The target is the 5'-3' exonuclease domain of DNA polymerase I from Mycobacterium bovis.

Target sequence: TPRQYPDFAALRGDPSDNLPGIPGVGEKTAAKWIAEYGSLRSLVDNVDAVRGKVGDALRANLASVVRNRELTDLVRDVPLAQTPDTLRLQPWDR

Starting antibody Fv, with VH and VL each numbered sequentially: VH: QVQLVQSGAEVKKPGASVKVSCKGSGYTFTSYYMHWVRQAPGQRLEWIGEIYPGDGDTYYNQKFKGRVTLTVDISASTAYMELSSLRSEDTAVYYCARRSLLEGGILAFDVWGQGTLVTVSS VL: DVVMTQSPLSLPVTPGEPASISCRSSQSFLYSSGKSYLNWYLQKPGQSPQLLIYGVSNRFSGVPDRFSGSGSGTDFTLKISRVEAEDVGVYYCMQLGKDPDTFGQGTKVEIK

Backbone model:
Amino acid sequence: TPRQYPDFAALRGDPSDNLPGIPGVGEKTAAKWIAEYGSLRSLVDNVDAVRGKVGDALRANLASVVRNRELTDLVRDVPLAQTPDTLRLQPWDR
Amino acid sequence: QVQLVQSGAEVKKPGASVKVSCKGSGYTFTSYYMHWVRQAPGQRLEWIGEIYPGDGDTYYNQKFKGRVTLTVDISASTAYMELSSLRSEDTAVYYCARRSLLEGGILAFDVWGQGTLVTVSS
Amino acid sequence: DVVMTQSPLSLPVTPGEPASISCRSSQSFLYSSGKSYLNWYLQKPGQSPQLLIYGVSNRFSGVPDRFSGSGSGTDFTLKISRVEAEDVGVYYCMQLGKDPDTFGQGTKVEIK
Repeated sequence: TPRQYPDFAALRGDPSDNLPGIPGVGEKTAAKWIAEYGSLRSLVDNVDAVRGKVGDALRANLASVVRNRELTDLVRDVPLAQTPDTLRLQPWDR
Repeated sequence: QVQLVQSGAEVKKPGASVKVSCKGSGYTFTSYYMHWVRQAPGQRLEWIGEIYPGDGDTYYNQKFKGRVTLTVDISASTAYMELSSLRSEDTAVYYCARRSLLEGGILAFDVWGQGTLVTVSS
Repeated sequence: DVVMTQSPLSLPVTPGEPASISCRSSQSFLYSSGKSYLNWYLQKPGQSPQLLIYGVSNRFSGVPDRFSGSGSGTDFTLKISRVEAEDVGVYYCMQLGKDPDTFGQGTKVEIK
């Protein structure tokens, strides 16, 4: 959905915003994960259930994915003074 | 109502192949992983593999890799499991099961087919 | 593979009495999030498995309050506070966290 685009962009990358994606994770894989898990947070919470080479790539790149998600929020919303910075993930609902 | 309905029992000889079907209804077939599990007499339930019907992506238990193929027919809302080079130890009830993300963001197999007995005998 | 070991394998129970089933894993299957995906299934006579408990302790829709799950690490328990005749069947624990997914041997609950 349109509300899921920031989570989608964090996974696939966004060339127009110069956001690199995860190796081996394209539009179809990112869309599949967002459809199944509903959000990037839910996907990350369940990352150990993601099988195959793309799952390995996701696990190896969690910090980058979280950073991409933060950057996507800043581009779309009025910036907040504080943004969560963690491999351990923070809620993104703003 | 969500249902998974499987094809009927099969009797096969060693070396043959079997293809079991699993028709889903009452839900968006392409949005949920379908898993396959078997239970030989007196044995544990054993996970065979998974398929995502939306894109056909599969992942197999290494014990079955090379002998099992999971496919889907989206237009028929049906998943298939084909197991080749059958041996007597492949005699089992084969189940399909849907994996869902439940309340609290927790994955589980929430709906199972009725099972298909495959008997492999000389 | 994560080996799931249930005990007892056979559990005769008088109706109205409690029942307790243990499930132990050979290793932790904790997700990086800290979650353990330990699920419990019941296979009633002549039926396919049905989900009872997911994520260690959450009752699936329609499951009576007499069923509860608990545990952490490698030790998990399913309890039935008062066994009823409809509770007979084989109970399985299952882990969904380490490749491959694995199940316990089953515990057959029956009325004695």

Every structure and outcome here is a computed prediction, with no measurement of binding behind it.

The first variant has tyrosine in place of VL Lys35, and is expected to make little difference. This CDR-L1 lysine only grazes target Asp45, whereas the ring packs against it. Nearby, VL Ser32 and Ser33 lose their hydrogen bonds to the target, perhaps offsetting the gain. The starting design remains the reference, the best design so far.

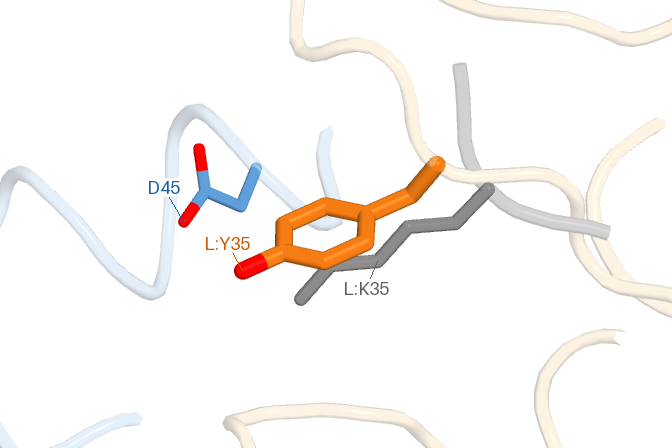
Tyrosine (orange) in place of VL Lys35 (gray), beside target Asp45 (blue). Here and below, any dashes link polar atoms that lie close in one sampled model; the discussion ignores those that don't recur across predictions.

Threonine in place of VH Leu101 comes with asparagine in place of VL Ser32 and tyrosines in place of VL Ser33 and Asp101. Together they are expected to hurt badly. In the reference, the leucine packs against target Tyr37, the serines hydrogen-bond with target Asp48 and Asp45, and the aspartate pairs with target Arg51. The variant cannot be placed reliably on the target, so its contacts are unknown and no single substitution can be blamed. All four are dropped.

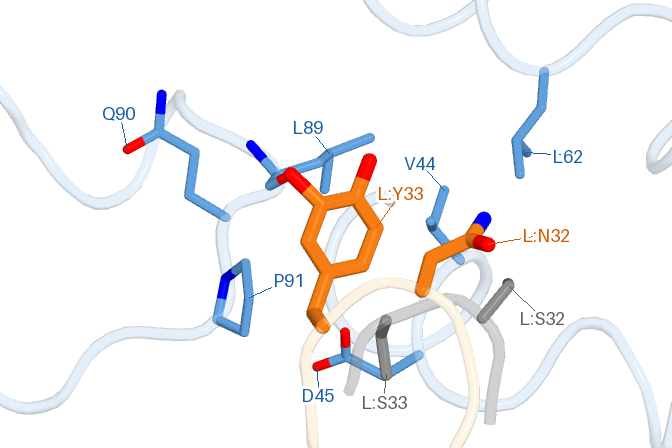
Tyrosine in place of VL Ser33 and asparagine in place of VL Ser32, with the old binder overlaid on the new pose near target Val44, Asp45 and Gln90.

Arginine in place of VL Ser33, paired with threonine in place of VL Pro100, is expected to help. The arginine gives up serine's hydrogen bond and only brushes target Val44, Asp45 and Leu62, while the threonine just reaches target Arg51 where proline had no stable contact. Elsewhere, VH Trp47 gains packing against that same Arg51. These contacts do not clearly explain the improvement. Both substitutions enter the reference.

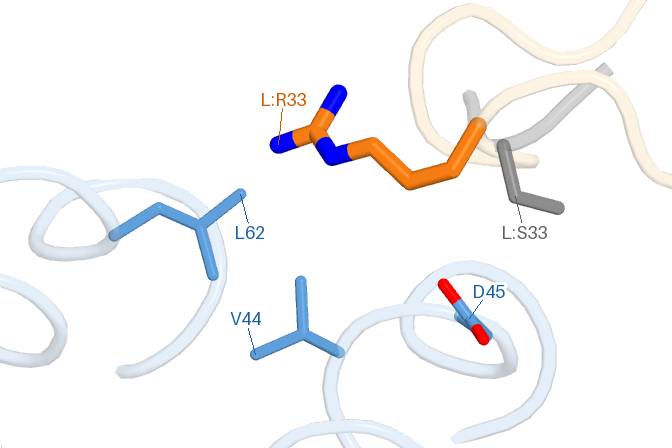
Arginine in place of VL Ser33, near target Val44, Asp45 and Leu62.

The next variant puts isoleucines in place of VH Met34 and Leu107, asparagine in place of VL Gly97 and serine in place of VL Asp99. It is expected neither to help nor to hurt. VH Ile107 keeps leucine's packing against target Asn46 but loses target Tyr37. VH position 34 still has no lasting contact, and VL positions 97 and 99 keep a backbone hydrogen bond and a faint contact, respectively, with target Arg51. The reference stands.

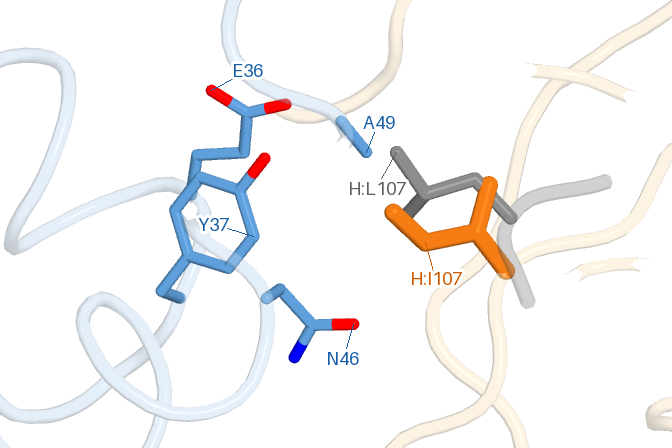
Isoleucine in place of VH Leu107, with target Glu36, Tyr37, Asn46 and Ala49.

Leucine in place of VL Phe29 is expected to help. Phenylalanine lies against target Asp48, yet the smaller leucine makes no stable target contact. The benefit may be indirect, through the way CDR-L1 settles: VL Ser32 gains a hydrogen bond to target Asp48, and VL Lys35 trades a salt bridge with target Asp45 for packing against Asn46. The leucine is carried forward.

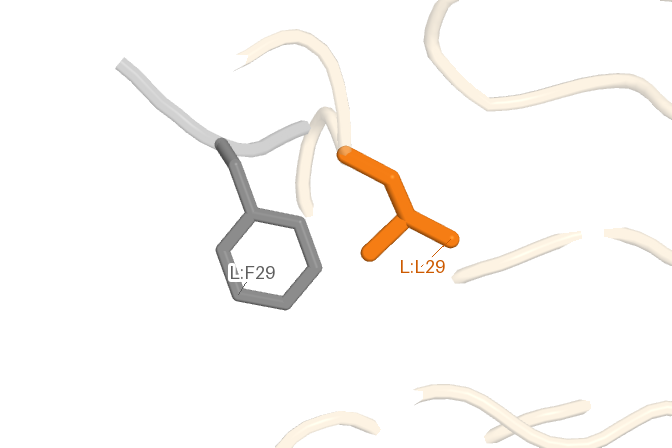
Leucine in place of VL Phe29, with the old binder overlaid on the new pose and no target residue close enough to draw.

With asparagine in place of VH Ser31, serine in place of VH Gly104, threonine in place of VH Ile106 and asparagine in place of VL Gly97, the combination is expected to help slightly. VL position 97 goes from glancing contacts to a backbone hydrogen bond with target Arg51, and VL Thr100 gains one too. VH Asn31 skims target Ala35 as well as Glu36, VH Thr106 newly brushes target Asn46, and VH position 104 stays out of steady contact. A better hold on Arg51 is a plausible cause, but no substitution is isolated. This variant becomes the reference.

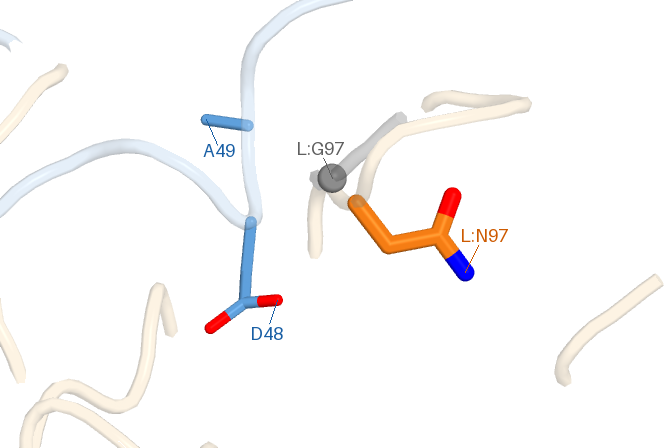
Asparagine in place of VL Gly97, near target Asp48 and Ala49.

From glutamine in place of VH Asp57 and tryptophan in place of VL Arg33, no real change is expected. Neutral glutamine loses the salt bridge to target Lys32. In the current reference, VL Arg33 packs against target Val44 and Asp45 and forms a salt bridge with the latter. Tryptophan keeps the packing and hydrogen-bonds to the Val44 backbone, which may partly make up for the lost charge pairs. Neither substitution is kept.

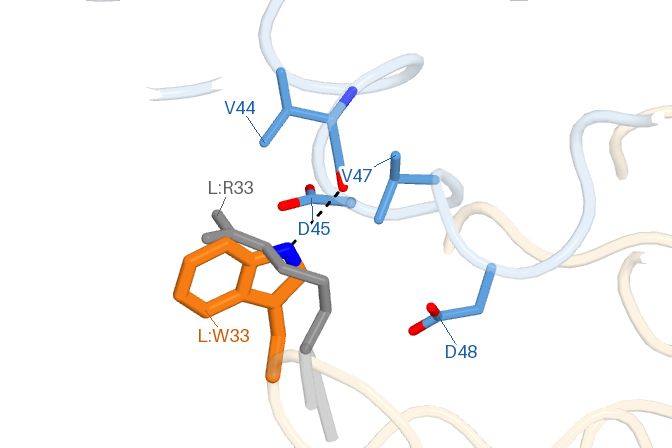
Tryptophan in place of VL Arg33, with target Val44, Asp45, Val47 and Asp48.

Tryptophan in place of VH Tyr59 is expected to be neutral. This CDR-H2 tyrosine already rests against target Arg51, and the larger ring's extra reach to target Gly52 apparently adds little. Tyrosine stays.

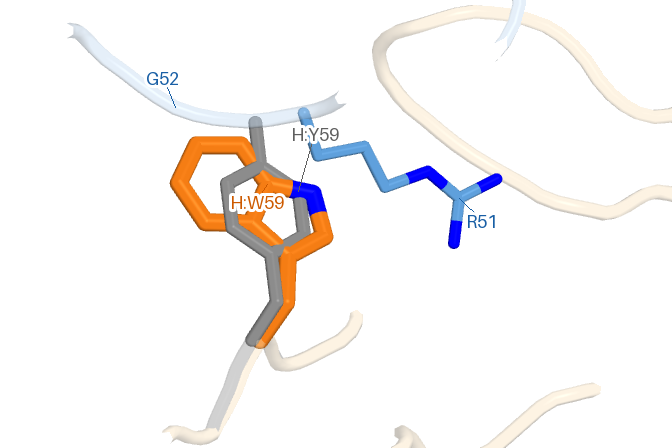
Tryptophan in place of VH Tyr59, beside target Arg51 and Gly52.

Another variant has isoleucines in place of VH Leu107 and VL Leu96, glycine in place of VL Arg33 and leucine in place of VL Thr100. This set is expected to hurt. Glycine, lacking a side chain, loses both the packing and the salt bridge at target Val44 and Asp45. VL Leu100 loses the backbone hydrogen bond to target Arg51, and the isoleucines loosen the packing against target Tyr37 and Ala49. Several of these losses could contribute, and the reference is unchanged.

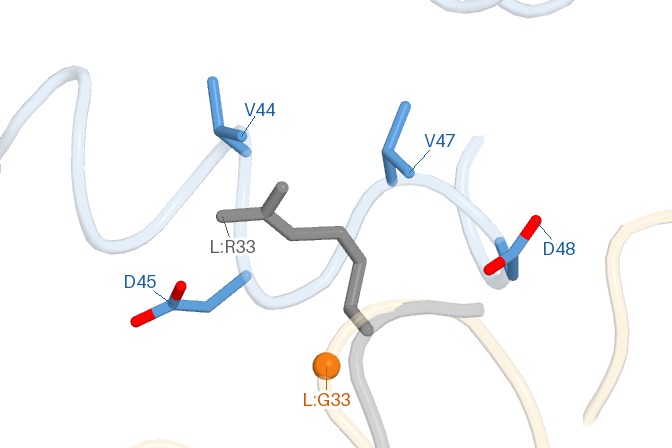
Glycine in place of VL Arg33, with target Val44, Asp45, Val47 and Asp48.

Glutamate in place of VH Tyr33 and isoleucine in place of VH Leu107 are expected to have little net effect. Glutamate still packs against target Glu36 but brings like charges together, while the isoleucine shifts its packing from target Tyr37 to Asn46. Salt bridges from VH Asp55 and Arg99 also disappear, so the contacts do not readily explain the tolerance. The pair is set aside.

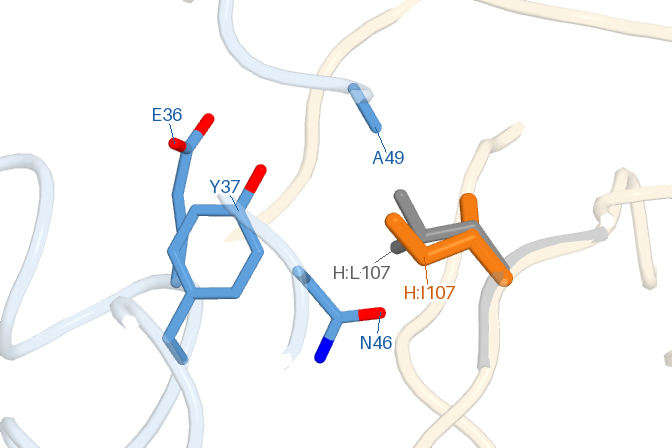
Isoleucine in place of VH Leu107, near target Glu36, Tyr37, Asn46 and Ala49.

Taken alone, isoleucine in place of VL Leu96 is expected neither to help nor to hurt. Packing against target Ala49 gives way to light contact with Ala49 and Arg51. This suggests that the earlier setback involving VL Ile96 owes more to its companion substitutions, or to their combination. Leucine remains.

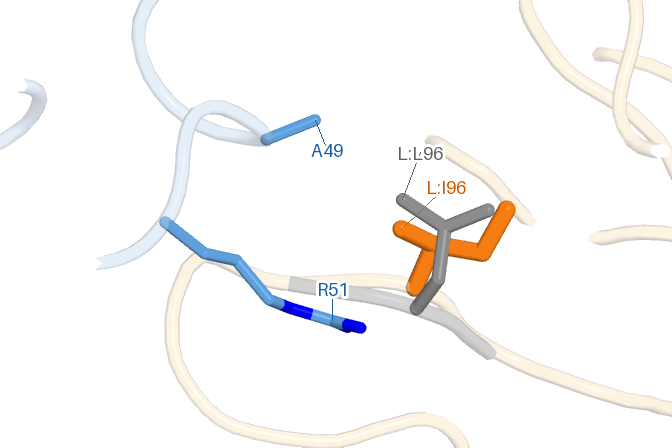
Isoleucine in place of VL Leu96, beside target Ala49 and Arg51.

For valine in place of VH Asp55 with glutamine in place of VH Tyr59, the expected result is a tie with the reference. Valine still packs against target Lys32 but loses the salt bridge and the contact with target Lys28. Glutamine lies against target Arg51 as tyrosine does. A new hydrogen bond from VH Tyr33 to target Lys32 may compensate. Neither substitution is adopted.

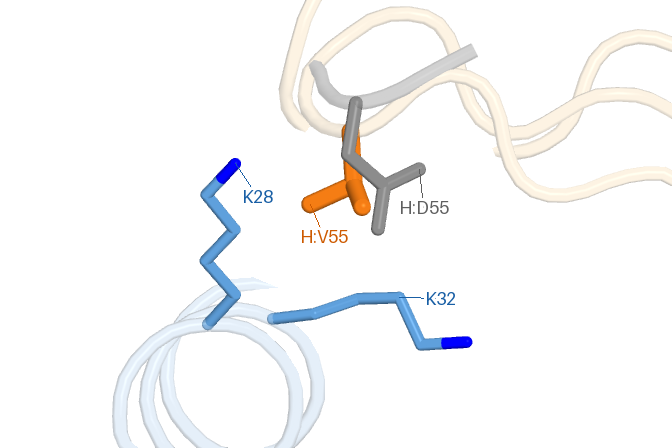
Valine in place of VH Asp55, near target Lys28 and Lys32.

Putting lysine in place of VL Tyr37 is expected to hurt. Both side chains hydrogen-bond to target Asn46, but only tyrosine packs against target Asn46 and Ala49. VL Arg33 also loses its hold on target Asp45. A flexible, charged chain seems a poor replacement for the ring's broad surface, even with the hydrogen bond preserved. The reference keeps its tyrosine.

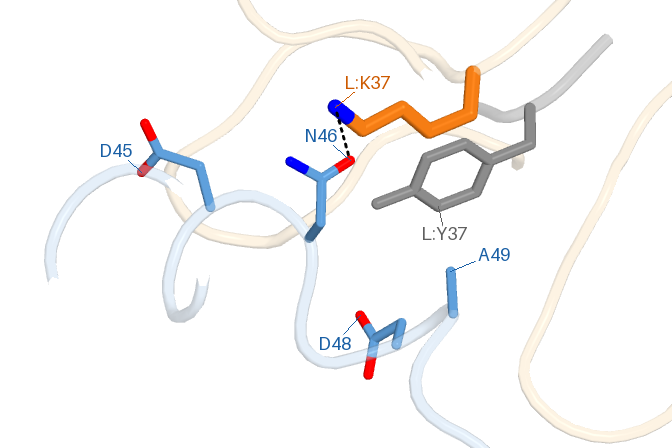
Lysine in place of VL Tyr37, with target Asp45, Asn46, Asp48 and Ala49.

Proline in place of VL Lys98 is expected to change little. The lysine's backbone hydrogen-bonds to that of target Asp48. Proline, which has no backbone NH, packs against Asp48 instead, keeps the contact with target Arg59 and makes a backbone hydrogen bond to target Arg51. The exchange looks even, and lysine stays.

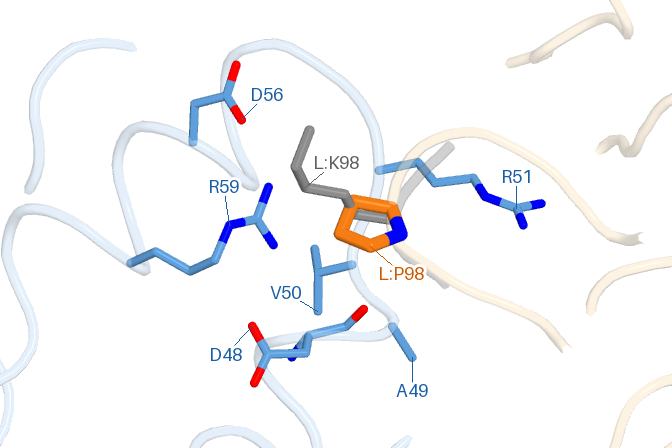
Proline in place of VL Lys98, near target Asp48, Arg51 and Arg59.

With isoleucine in place of VL Lys98, predicted binding is about the same. The lysine's contacts are replaced by packing against target Asp48 and Ala49 and a backbone hydrogen bond to target Arg51. This CDR-L3 position appears not to need a positive charge. The reference is retained.

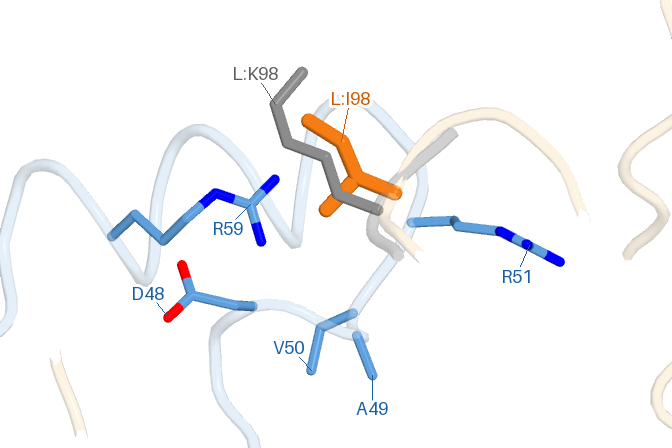
Isoleucine in place of VL Lys98, with the old binder overlaid on the new pose near target Asp48, Ala49, Arg51 and Arg59.

The best design overall carries VH Asn31, Ser104 and Thr106 with VL Leu29, Arg33, Asn97 and Thr100. Relative to the start, these substitutions together are expected to help greatly, although confidence in the modelled interface is only moderate.

Final design: VH: QVQLVQSGAEVKKPGASVKVSCKGSGYTFTNYYMHWVRQAPGQRLEWIGEIYPGDGDTYYNQKFKGRVTLTVDISASTAYMELSSLRSEDTAVYYCARRSLLESGTLAFDVWGQGTLVTVSS VL: DVVMTQSPLSLPVTPGEPASISCRSSQSLLYSRGKSYLNWYLQKPGQSPQLLIYGVSNRFSGVPDRFSGSGSGTDFTLKISRVEAEDVGVYYCMQLNKDTDTFGQGTKVEIK

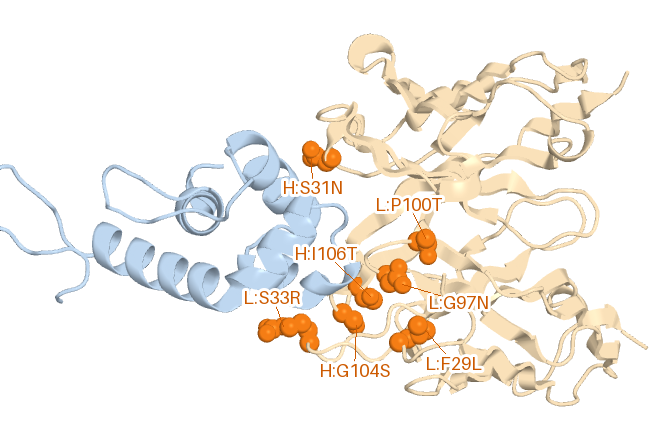
The final complex, with the target pale blue, the binder pale orange and side chains that differ from the start as orange spheres.

The predictions favor a binder that surrounds target Arg51 with acidic side chains at VH 50 and VL 101, packing from VH Trp47 and Tyr59, and backbone hydrogen bonds from VL 97 and 100. Along target Val44 to Ala49, they favor tyrosine at VL 37 and a large side chain such as arginine or tryptophan at VL 33, supported by leucine rather than phenylalanine at VL 29. VH Leu101 and Leu107 cover target Tyr37, VH Arg99 pairs with target Glu36, and VH Asp55 and Asp57 pair with target Lys32. Either aspartate appears replaceable in the combinations tried, and VH 59, VL 96 and VL 98 also accept alternatives.

The clearest substitution to avoid is lysine in place of VL Tyr37. The predictions also disfavor the combination that strips the side chain from VL 33 while putting leucine at VL 100, and, most strongly, the one that alters VH Leu101, VL Ser32, VL Ser33 and VL Asp101 at once.